The target is an IS630 family transposase from Chryseobacterium.

Target sequence: MRCWLKPLQNQEEYLLKSEQLKSLMSLAKDDYLDLYFADESGFSLTPSISYHWQQKNENVKIVPRHSKRINVFGIMSKNNDLFQCHHMGKITSDFVIQAINEFSNIITKKTVICLDNARIHHSKEFQTQISRWKKLDIDIFYLPKYSPHLNSIEILWRKIKYEWLRAKDYSSWETLEKALENIFSGFGNIYNIIFK

Starting nanobody sequence: EVQLVESGGGLVQPGGSLRLSCAASGFTGFLQKMGWFRQAPGQEREFVALIRWGGGSTDYEDSAKGRFTISRDNAKNTVYLQMNSLKPEDTGVYFCAASLIVRRNPRIFDYWGQGTQVTVSS

Here is the predicted structure of the unmutated complex.
């Protein structure tokens, strides 16, 4: 009985959260609020492009694996609005909090930010900020667990990693950062996503 | 903290030229666009020009077209406004503006400098 009830309870929470998200999307479509999808993504000198592709096209010099990454936190709407912050350090609750604090200075109406359930989004430090952000017209909406298909910013990360970045961009940290700068600076103009 | 520092304002005679500069610093994301606005005494701040950081496309208010040129130096995060054939009605405080977010309305900006005075008079 325990195992059967647990899947049923999770399905009920998933359905409730999905219905709430649909309501938020409808409100955003009618311009009553701004709806954003936020997530972290990391970029290292190890390319995401298939190793098979690299061997066929040219001999790309493989840079030694590093523990460091360019970590990006993005806040994106389905209208191709994009706010982003990056650094070479680890993704922490403080990094995300600072990004949302800076984003709060540039909103123009009531705003909802959809986040996944990563531990850093549920830390004590993060949770103490939620009431403060609400006073600034920013609400946090947690997506259902294990539901990356509901987080539309995942499409952005896939576009960058598999379509817009090229093998030569991974030659050095300088070339990778310049490539990311080009992509983010051109987003919504040169680089865009059509959402259904 | 994002900082925008304008320079190059001053007093010039009608028909003269000025070059404004604005350097941006202290941002943690990639710059999306920069631009210039101006405000005459007793009037609302009005758009002058913008340049997108990716691709370098530009947009101008009608009164600035043909006389003003916006340009950028991406390596220095600096935007320039070359103002030629200046007229007394160009007098005002010129504000640098920047954005880290892509928006549908390209003339909405989120960060502002303190402004630099431009005075065109005999």
């Amino acid at each position: 009985m325990r195992c059967w009830l647990k899947p049923l309870q999770n399905q009920e929470e998933y359905l409730l959260k999905s219905e709430q998200l649909k309501s938020l999307m409808s409100l955003a479509k009618d311009d009553y609020l701004d709806l954003y999808f936020a997530d972290e993504s990391g970029f290292s000198l190890t390319p995401s492009i298939s190793y098979h592709w690299q061997q066929k096209n040219e001999n790309v010099k493989i840079v030694p694996r590093h523990s460091k990454r360019i970590n990006v936190f993005g806040i994106m709407s389905k209208n191709n609005d994009l706010f982003q912050c990056h650094h070479m350090g680890k993704i922490t609750s403080d990094f995300v909090i600072q990004a949302i604090n800076e984003f709060s200075n540039i909103i123009t109406k009531k705003t909802v930010i959809c986040l996944d359930n990563a531990r850093i989004h549920h830390s004590k430090e993060f949770q103490t900020q939620i009431s403060r952000w609400k006073k600034l017209d920013i609400d946090i909406f947690y997506l259902p667990k294990y539901s990356p298909h509901l987080n539309s910013i995942e499409i952005l990360w896939r576009k960058i990693k598999y379509e817009w970045l090229r093998a030569k961009d991974y030659s050095s940290w300088e070339t990778l950062e310049k490539a990311l700068e080009n992509i983010f600076s051109g987003f919504g103009n040169i680089y865009n996503i059509i959402f259904k | 903290e994002v900082q925008l520092v304008e320079s190059g304002g001053g007093l010039v005679q009608p028909g003269g030229s000025l070059r404004l500069s604005c350097a941006a610093s202290g941002f943690t994301g990639f710059l999306q666009k920069m631009g210039w606005f101006r405000q005459a005494p007793g009037q609302e701040r009005e758009f002058v020009a913008l340049i997108r950081w990716g691709g370098g496309s530009t947009d101008y208010e009608d009164s600035a077209k043909g006389r003003f040129t916006i340009s950028r130096d991406n390596a220095k995060n600096t935007v320039y406004l070359q103002m030629n054939s200046l007229k007394p009605e160009d007098t005002g405080v010129y504000f640098c503006a920047a954005s880290l977010i892509v928006r549908r309305n390209p003339r909405i900006f989120d960060y502002w400098g303190q402004g630099t005075q431009v005075t065109v008079s005999s």

All structures and outcomes here are computed, so each verdict reflects a predicted interface rather than a measured affinity.

## Candidate 1: G55D, V102S

Claim: the nanobody with G55D in CDR2 and V102S in CDR3 is a better predicted binder than the starting design. Agree or disagree?

Result: Agree, it is predicted to bind better, and it becomes the current lead. Binder D55 rests against target I190, which glycine only grazes. Binder S102 gives up valine's packing on target F187 but keeps the backbone pairing with target L82, and its hydroxyl hydrogen-bonds to the target backbone at N80 and L82. A small polar side chain plausibly suits this exposed backbone, though either replacement could supply the gain.

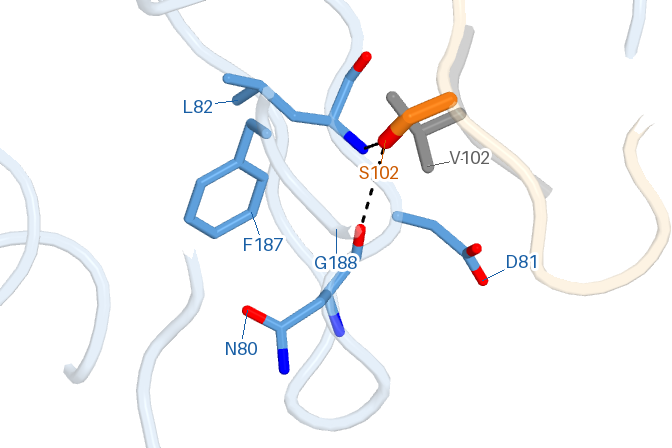
V102S beside target N80, L82 and F187, with the old side chain gray, the new one orange and target residues blue. In every panel, a dashed line is a polar contact in that particular model; the discussion ignores those that don't recur across predictions.

## Candidate 2: G29P, R52E, D55T

Would one anticipate weaker binding than the current lead's with G29P in CDR1 and R52E and D55T in CDR2?

Result: Yes, weaker binding is predicted. Binder positions 29 and 52 make only glancing contact before and after, while position 55 moves from target I190 to N182. Binder T28 and F30 lose their backbone hydrogen bonds to target H86 and Q84, despite new contacts elsewhere. Rigid proline between them may distort the loop, but it is not tested alone.

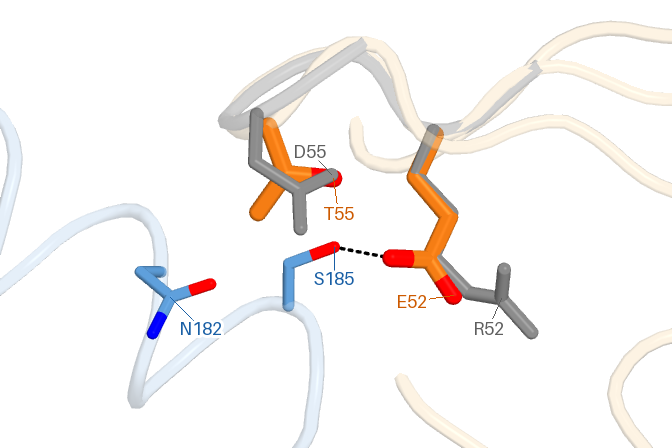
D55T and R52E near target N182 and S185, with the old binder laid onto the new pose.

## Candidate 3: F30L, G54L, L100Y

True or false: compared with the current lead, F30L in CDR1, G54L in CDR2 and L100Y in CDR3 change predicted binding very little.

Result: False; predicted binding deteriorates sharply. In the current lead, binder F30 lies across target Q84, H86 and the helix from E177 to F184, binder G54 hydrogen-bonds to target S185, and binder L100 meets target F83. The candidate cannot be placed reliably, so its contacts cannot show which replacement does the harm.

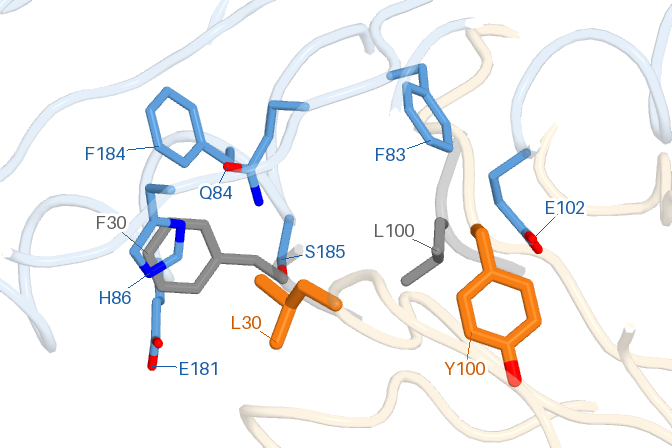
F30L and L100Y, shown with target F83, Q84, H86 and F184.

## Candidate 4: R103Y, R104G

Does the model with R103Y and R104G in CDR3 hold the target more tightly than the current lead?

Result: Seemingly not; its predicted grip loosens. In the current lead, binder R103 hydrogen-bonds to the backbone of target I106, and binder R104 leans on target N79. Losing these long, positive side chains or adding a flexible glycine may unsettle CDR3, but the new pose is too uncertain to tell.

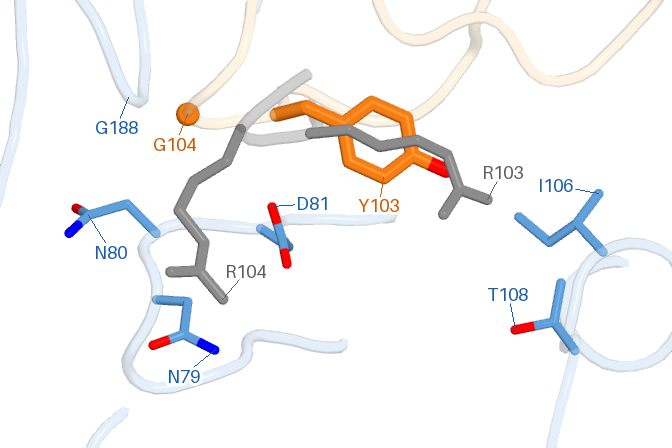
R103Y and R104G, shown with target N79, D81 and I106.

## Candidate 5: W53K, I101L, R104L

Is the current lead's predicted binding preserved with W53K in CDR2 and I101L and R104L in CDR3?

Result: No, it is predicted to be reduced. Binder L101 meets the same target residues as isoleucine: L82, F83 and I106. However, binder K53 and L104 only brush target E181 and N79, where their predecessors pack, and hydrogen bonds to target H86 and N80 disappear. These scattered losses may together explain the decline.

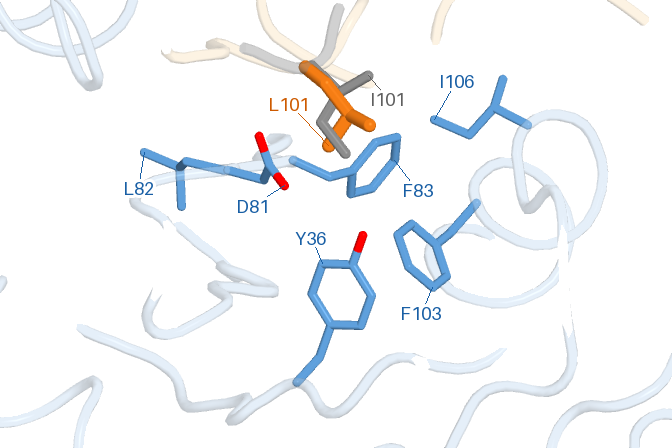
I101L among target L82, F83 and I106.

## Candidate 6: G29H

Claim: G29H in CDR1 makes a better predicted binder than the current lead. Agree or disagree?

Result: Disagree; predicted binding is about equal, and the replacement is not kept. Where glycine hardly reaches the target, histidine lies against target F83 and C85 and hydrogen-bonds to target E102. There seems to be room for a polar ring, but the contacts do not explain why it brings no gain.

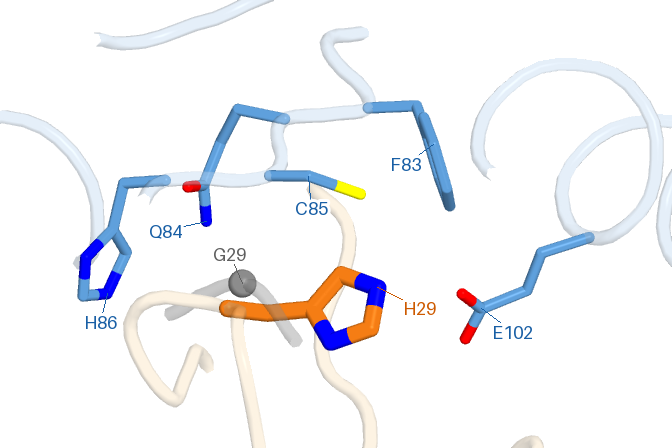
G29H beside target F83, C85 and E102.

## Candidate 7: R52K, S102V

Would one expect the variant with R52K in CDR2 and S102V in CDR3 to bind less well than the current lead?

Result: Yes, weaker binding is expected. Lysine keeps the charge of binder R52, which only skims target N189. Valine lacks the hydroxyl that links binder S102 to the backbone of target N80 and L82. That loss is a plausible cause, but the replacements come together and yield no trustworthy pose.

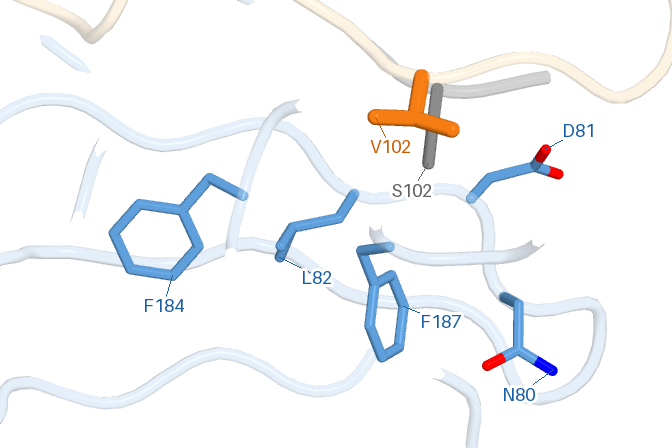
S102V, shown with target N80, L82 and F187.

## Candidate 8: F30N, S102M, R104N

True or false: F30N in CDR1, with S102M and R104N in CDR3, leaves predicted binding close to the current lead's.

Result: True, so the current lead stays. Binder N30 trades phenylalanine's broad packing for added hydrogen bonding with target Q84 and H86. Binder M102 loses the hydroxyl's bonds but still pairs with the backbone of target L82 and touches target S185. Binder position 104 shifts from packing on target N79 to a backbone hydrogen bond with target D81. The new polar contacts may offset the losses.

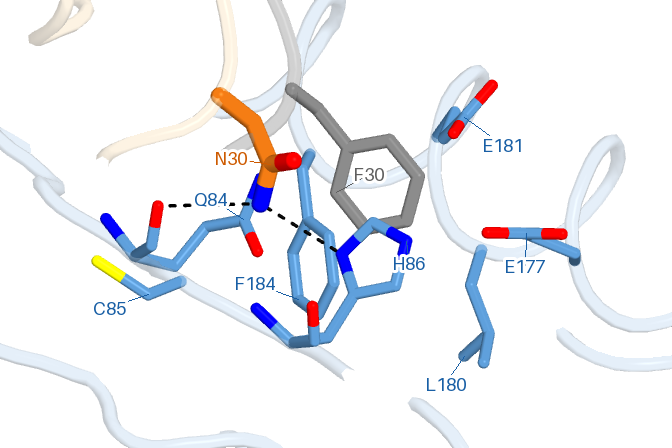
F30N near target Q84, H86 and F184.

## Candidate 9: S102L

Is S102L in CDR3 predicted to tighten the current lead's hold on the target?

Result: Seemingly not; the modelled grip loosens. Leucine loses serine's hydrogen bonds to target N80 and L82, including the backbone pairing, and finds no firm packing in return. Binder I101 also slips off target F83. Since valine and methionine can keep that pairing, leucine's shape seems a likelier problem than its nonpolar character alone.

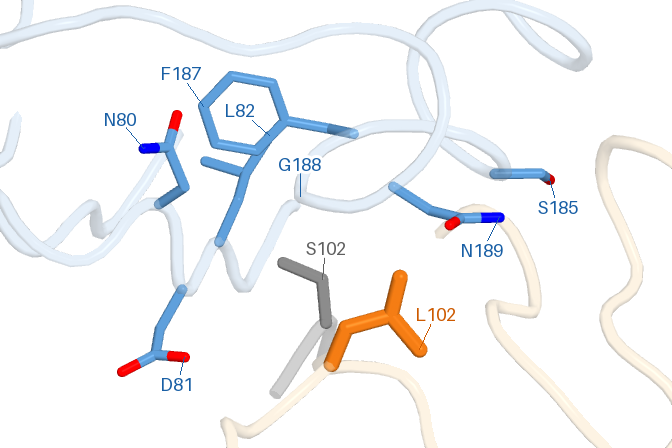
S102L near target N80, L82, S185 and F187.

## Candidate 10: G54F

Does the current lead's predicted binding survive G54F in CDR2?

Result: Yes, it is essentially preserved in the prediction, though the replacement is not carried forward. Glycine's backbone hydrogen bond to target S185 gives way to phenylalanine packing against target S185, G186 and I190. The end of this target helix apparently accepts a bulky ring as an even trade.

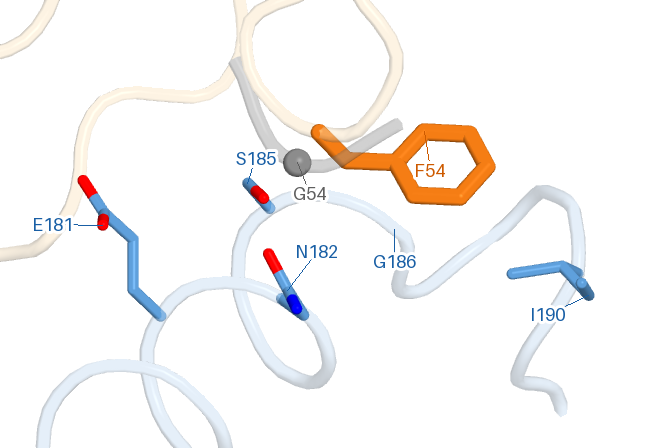
G54F beside target S185, G186 and I190.

## Candidate 11: T28Y, S102V, R103V

Claim: T28Y in CDR1, with S102V and R103V in CDR3, improves on the current lead's predicted binding. Agree or disagree?

Result: Disagree; the two are predicted to be about equal, and the current lead stands. Binder Y28 keeps threonine's hydrogen bonds to target H86 and E102 and adds packing on target F83, C85 and E102. Binder V102 exchanges the hydroxyl's bonds for contact with target F187, while binder V103 loses arginine's bond to target I106. Gains in CDR1 may balance losses in CDR3.

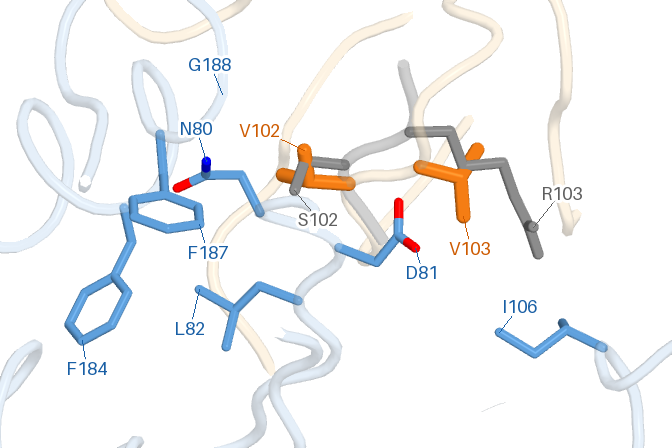
S102V and R103V near target D81, L82, I106 and F187.

## Candidate 12: D110L

Would one anticipate weaker binding than the current lead's with D110L in CDR3?

Result: No; better binding is predicted, and this becomes the current lead. Both side chains sit against target I106, a nonpolar partner that plausibly suits leucine better than charged aspartate. The benefit could also be indirect: binder D55 and L100 gain hydrogen bonds to target N189 and Q84, while some contacts with target L82 and F83 fade.

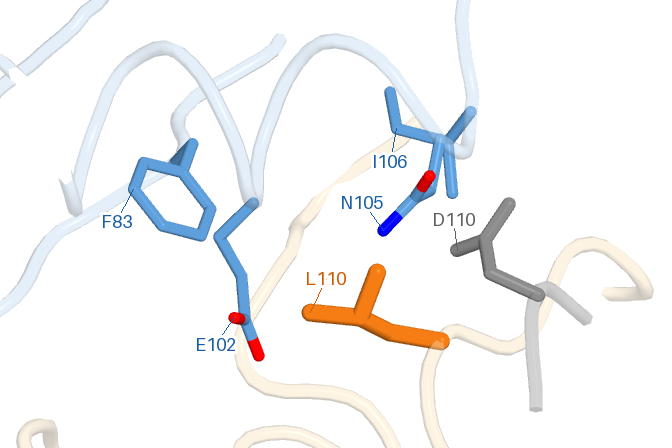
D110L near target F83, E102 and I106.

## Candidate 13: F30Y, I108E, L110D

True or false: against the current lead, F30Y in CDR1, with I108E and the reversal L110D in CDR3, changes predicted binding very little.

Result: False; predicted binding improves, and all three replacements enter the current lead. Binder Y30 keeps phenylalanine's contacts with target Q84, H86, E181 and F184 but leaves I70 and L180. Binder position 108 lets go of target I106, while position 110 stays against it. Binder L100 and I101 regain target F83 and L82. The contacts do not clearly explain the gain, and no single replacement can take the credit.

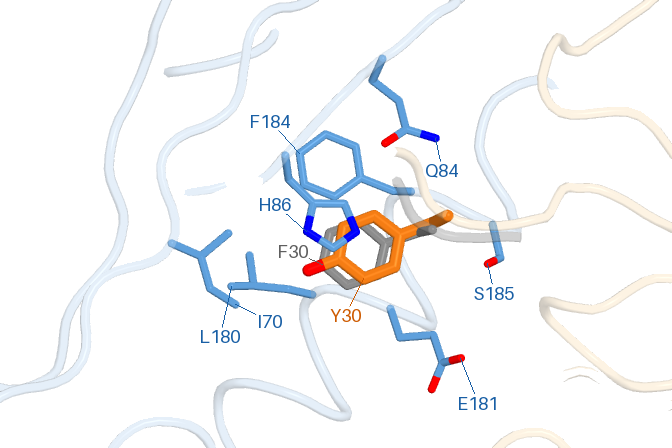
F30Y among target Q84, H86, E181 and F184.

## Candidate 14: Q32S, W53G

Does the model with Q32S in CDR1 and W53G in CDR2 hold on more tightly than the current lead?

Result: Seemingly yes; its predicted grip tightens, making it the current lead. Binder S32 forms a backbone hydrogen bond to target S185, which glutamine only grazes, and binder position 53 remains in light contact. Binder T28 gains hydrogen bonds to target E102, and framework residue E1 reaches target N105, while backbone bonds to target Q84 and H86 are lost. The smaller side chains may let the loops settle differently.

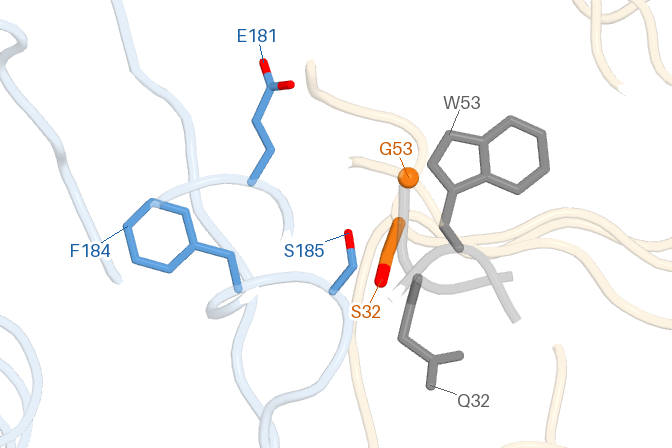
Q32S and W53G near target E181, F184 and S185.

## Candidate 15: G29S, Y30F, N105D

Is the current lead's predicted binding preserved with G29S and Y30F in CDR1 and N105D in CDR3?

Result: No, it is predicted to fall steeply. Binder S29 touches target Q84, and binder F30 packs more widely than tyrosine, adding target Q84, L180 and F184. Binder position 105 has no lasting contact in either form. However, binder positions 28 and 29 lose their backbone hydrogen bonds to target E102, and binder E1 and R52 lose packing. This pose may depend on glycine's flexibility at 29, though that replacement is not isolated.

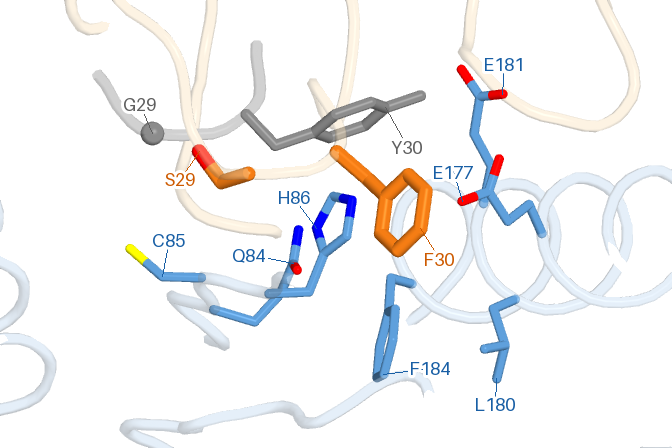
Y30F and G29S near target Q84, H86, L180 and F184.

## The final design

The best predicted design is candidate 14: EVQLVESGGGLVQPGGSLRLSCAASGFTGYLSKMGWFRQAPGQEREFVALIRGGDGSTDYEDSAKGRFTISRDNAKNTVYLQMNSLKPEDTGVYFCAASLISRRNPREFDYWGQGTQVTVSS

It carries F30Y, Q32S, W53G, G55D, V102S and I108E, and is predicted to bind far better than the starting nanobody, with a confidently modelled interface.

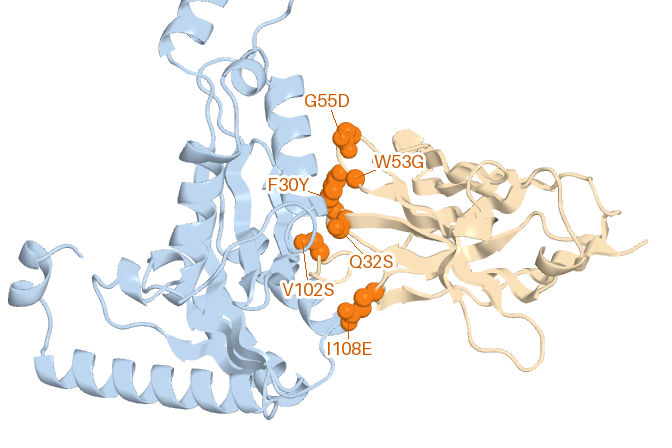
The final complex, with the target pale blue, the binder pale orange and side chains that differ from the start as orange spheres.

## What does this target want from a binder?

In CDR3, the predictions favor nonpolar binder L100 and I101 against the patch formed by target L82, F83 and I106. At binder 102 they favor a residue that keeps the backbone pairing with target L82, with serine also offering a hydroxyl to nearby backbone. Leucine helps at binder 110 when tried alone, although the final design has aspartate.

In CDR1, the favored arrangement has binder T28 and G29 hydrogen-bonding to target E102, and binder Y30 against target H86 and E181, though asparagine at 30 is tolerated in one combination. Small residues at binder 32 and 53 are favored as a pair. In CDR2, polar R52 and D55 hydrogen-bond to target N189 and N182.

The predictions argue against leucine at binder 102 and, less directly, against proline or serine at 29 and replacing both arginines at 103 and 104. The combinations F30L, G54L, L100Y and G29S, Y30F, N105D bring the steepest predicted losses. Extra packing alone, as with histidine at 29 or phenylalanine at 54, earns no predicted gain.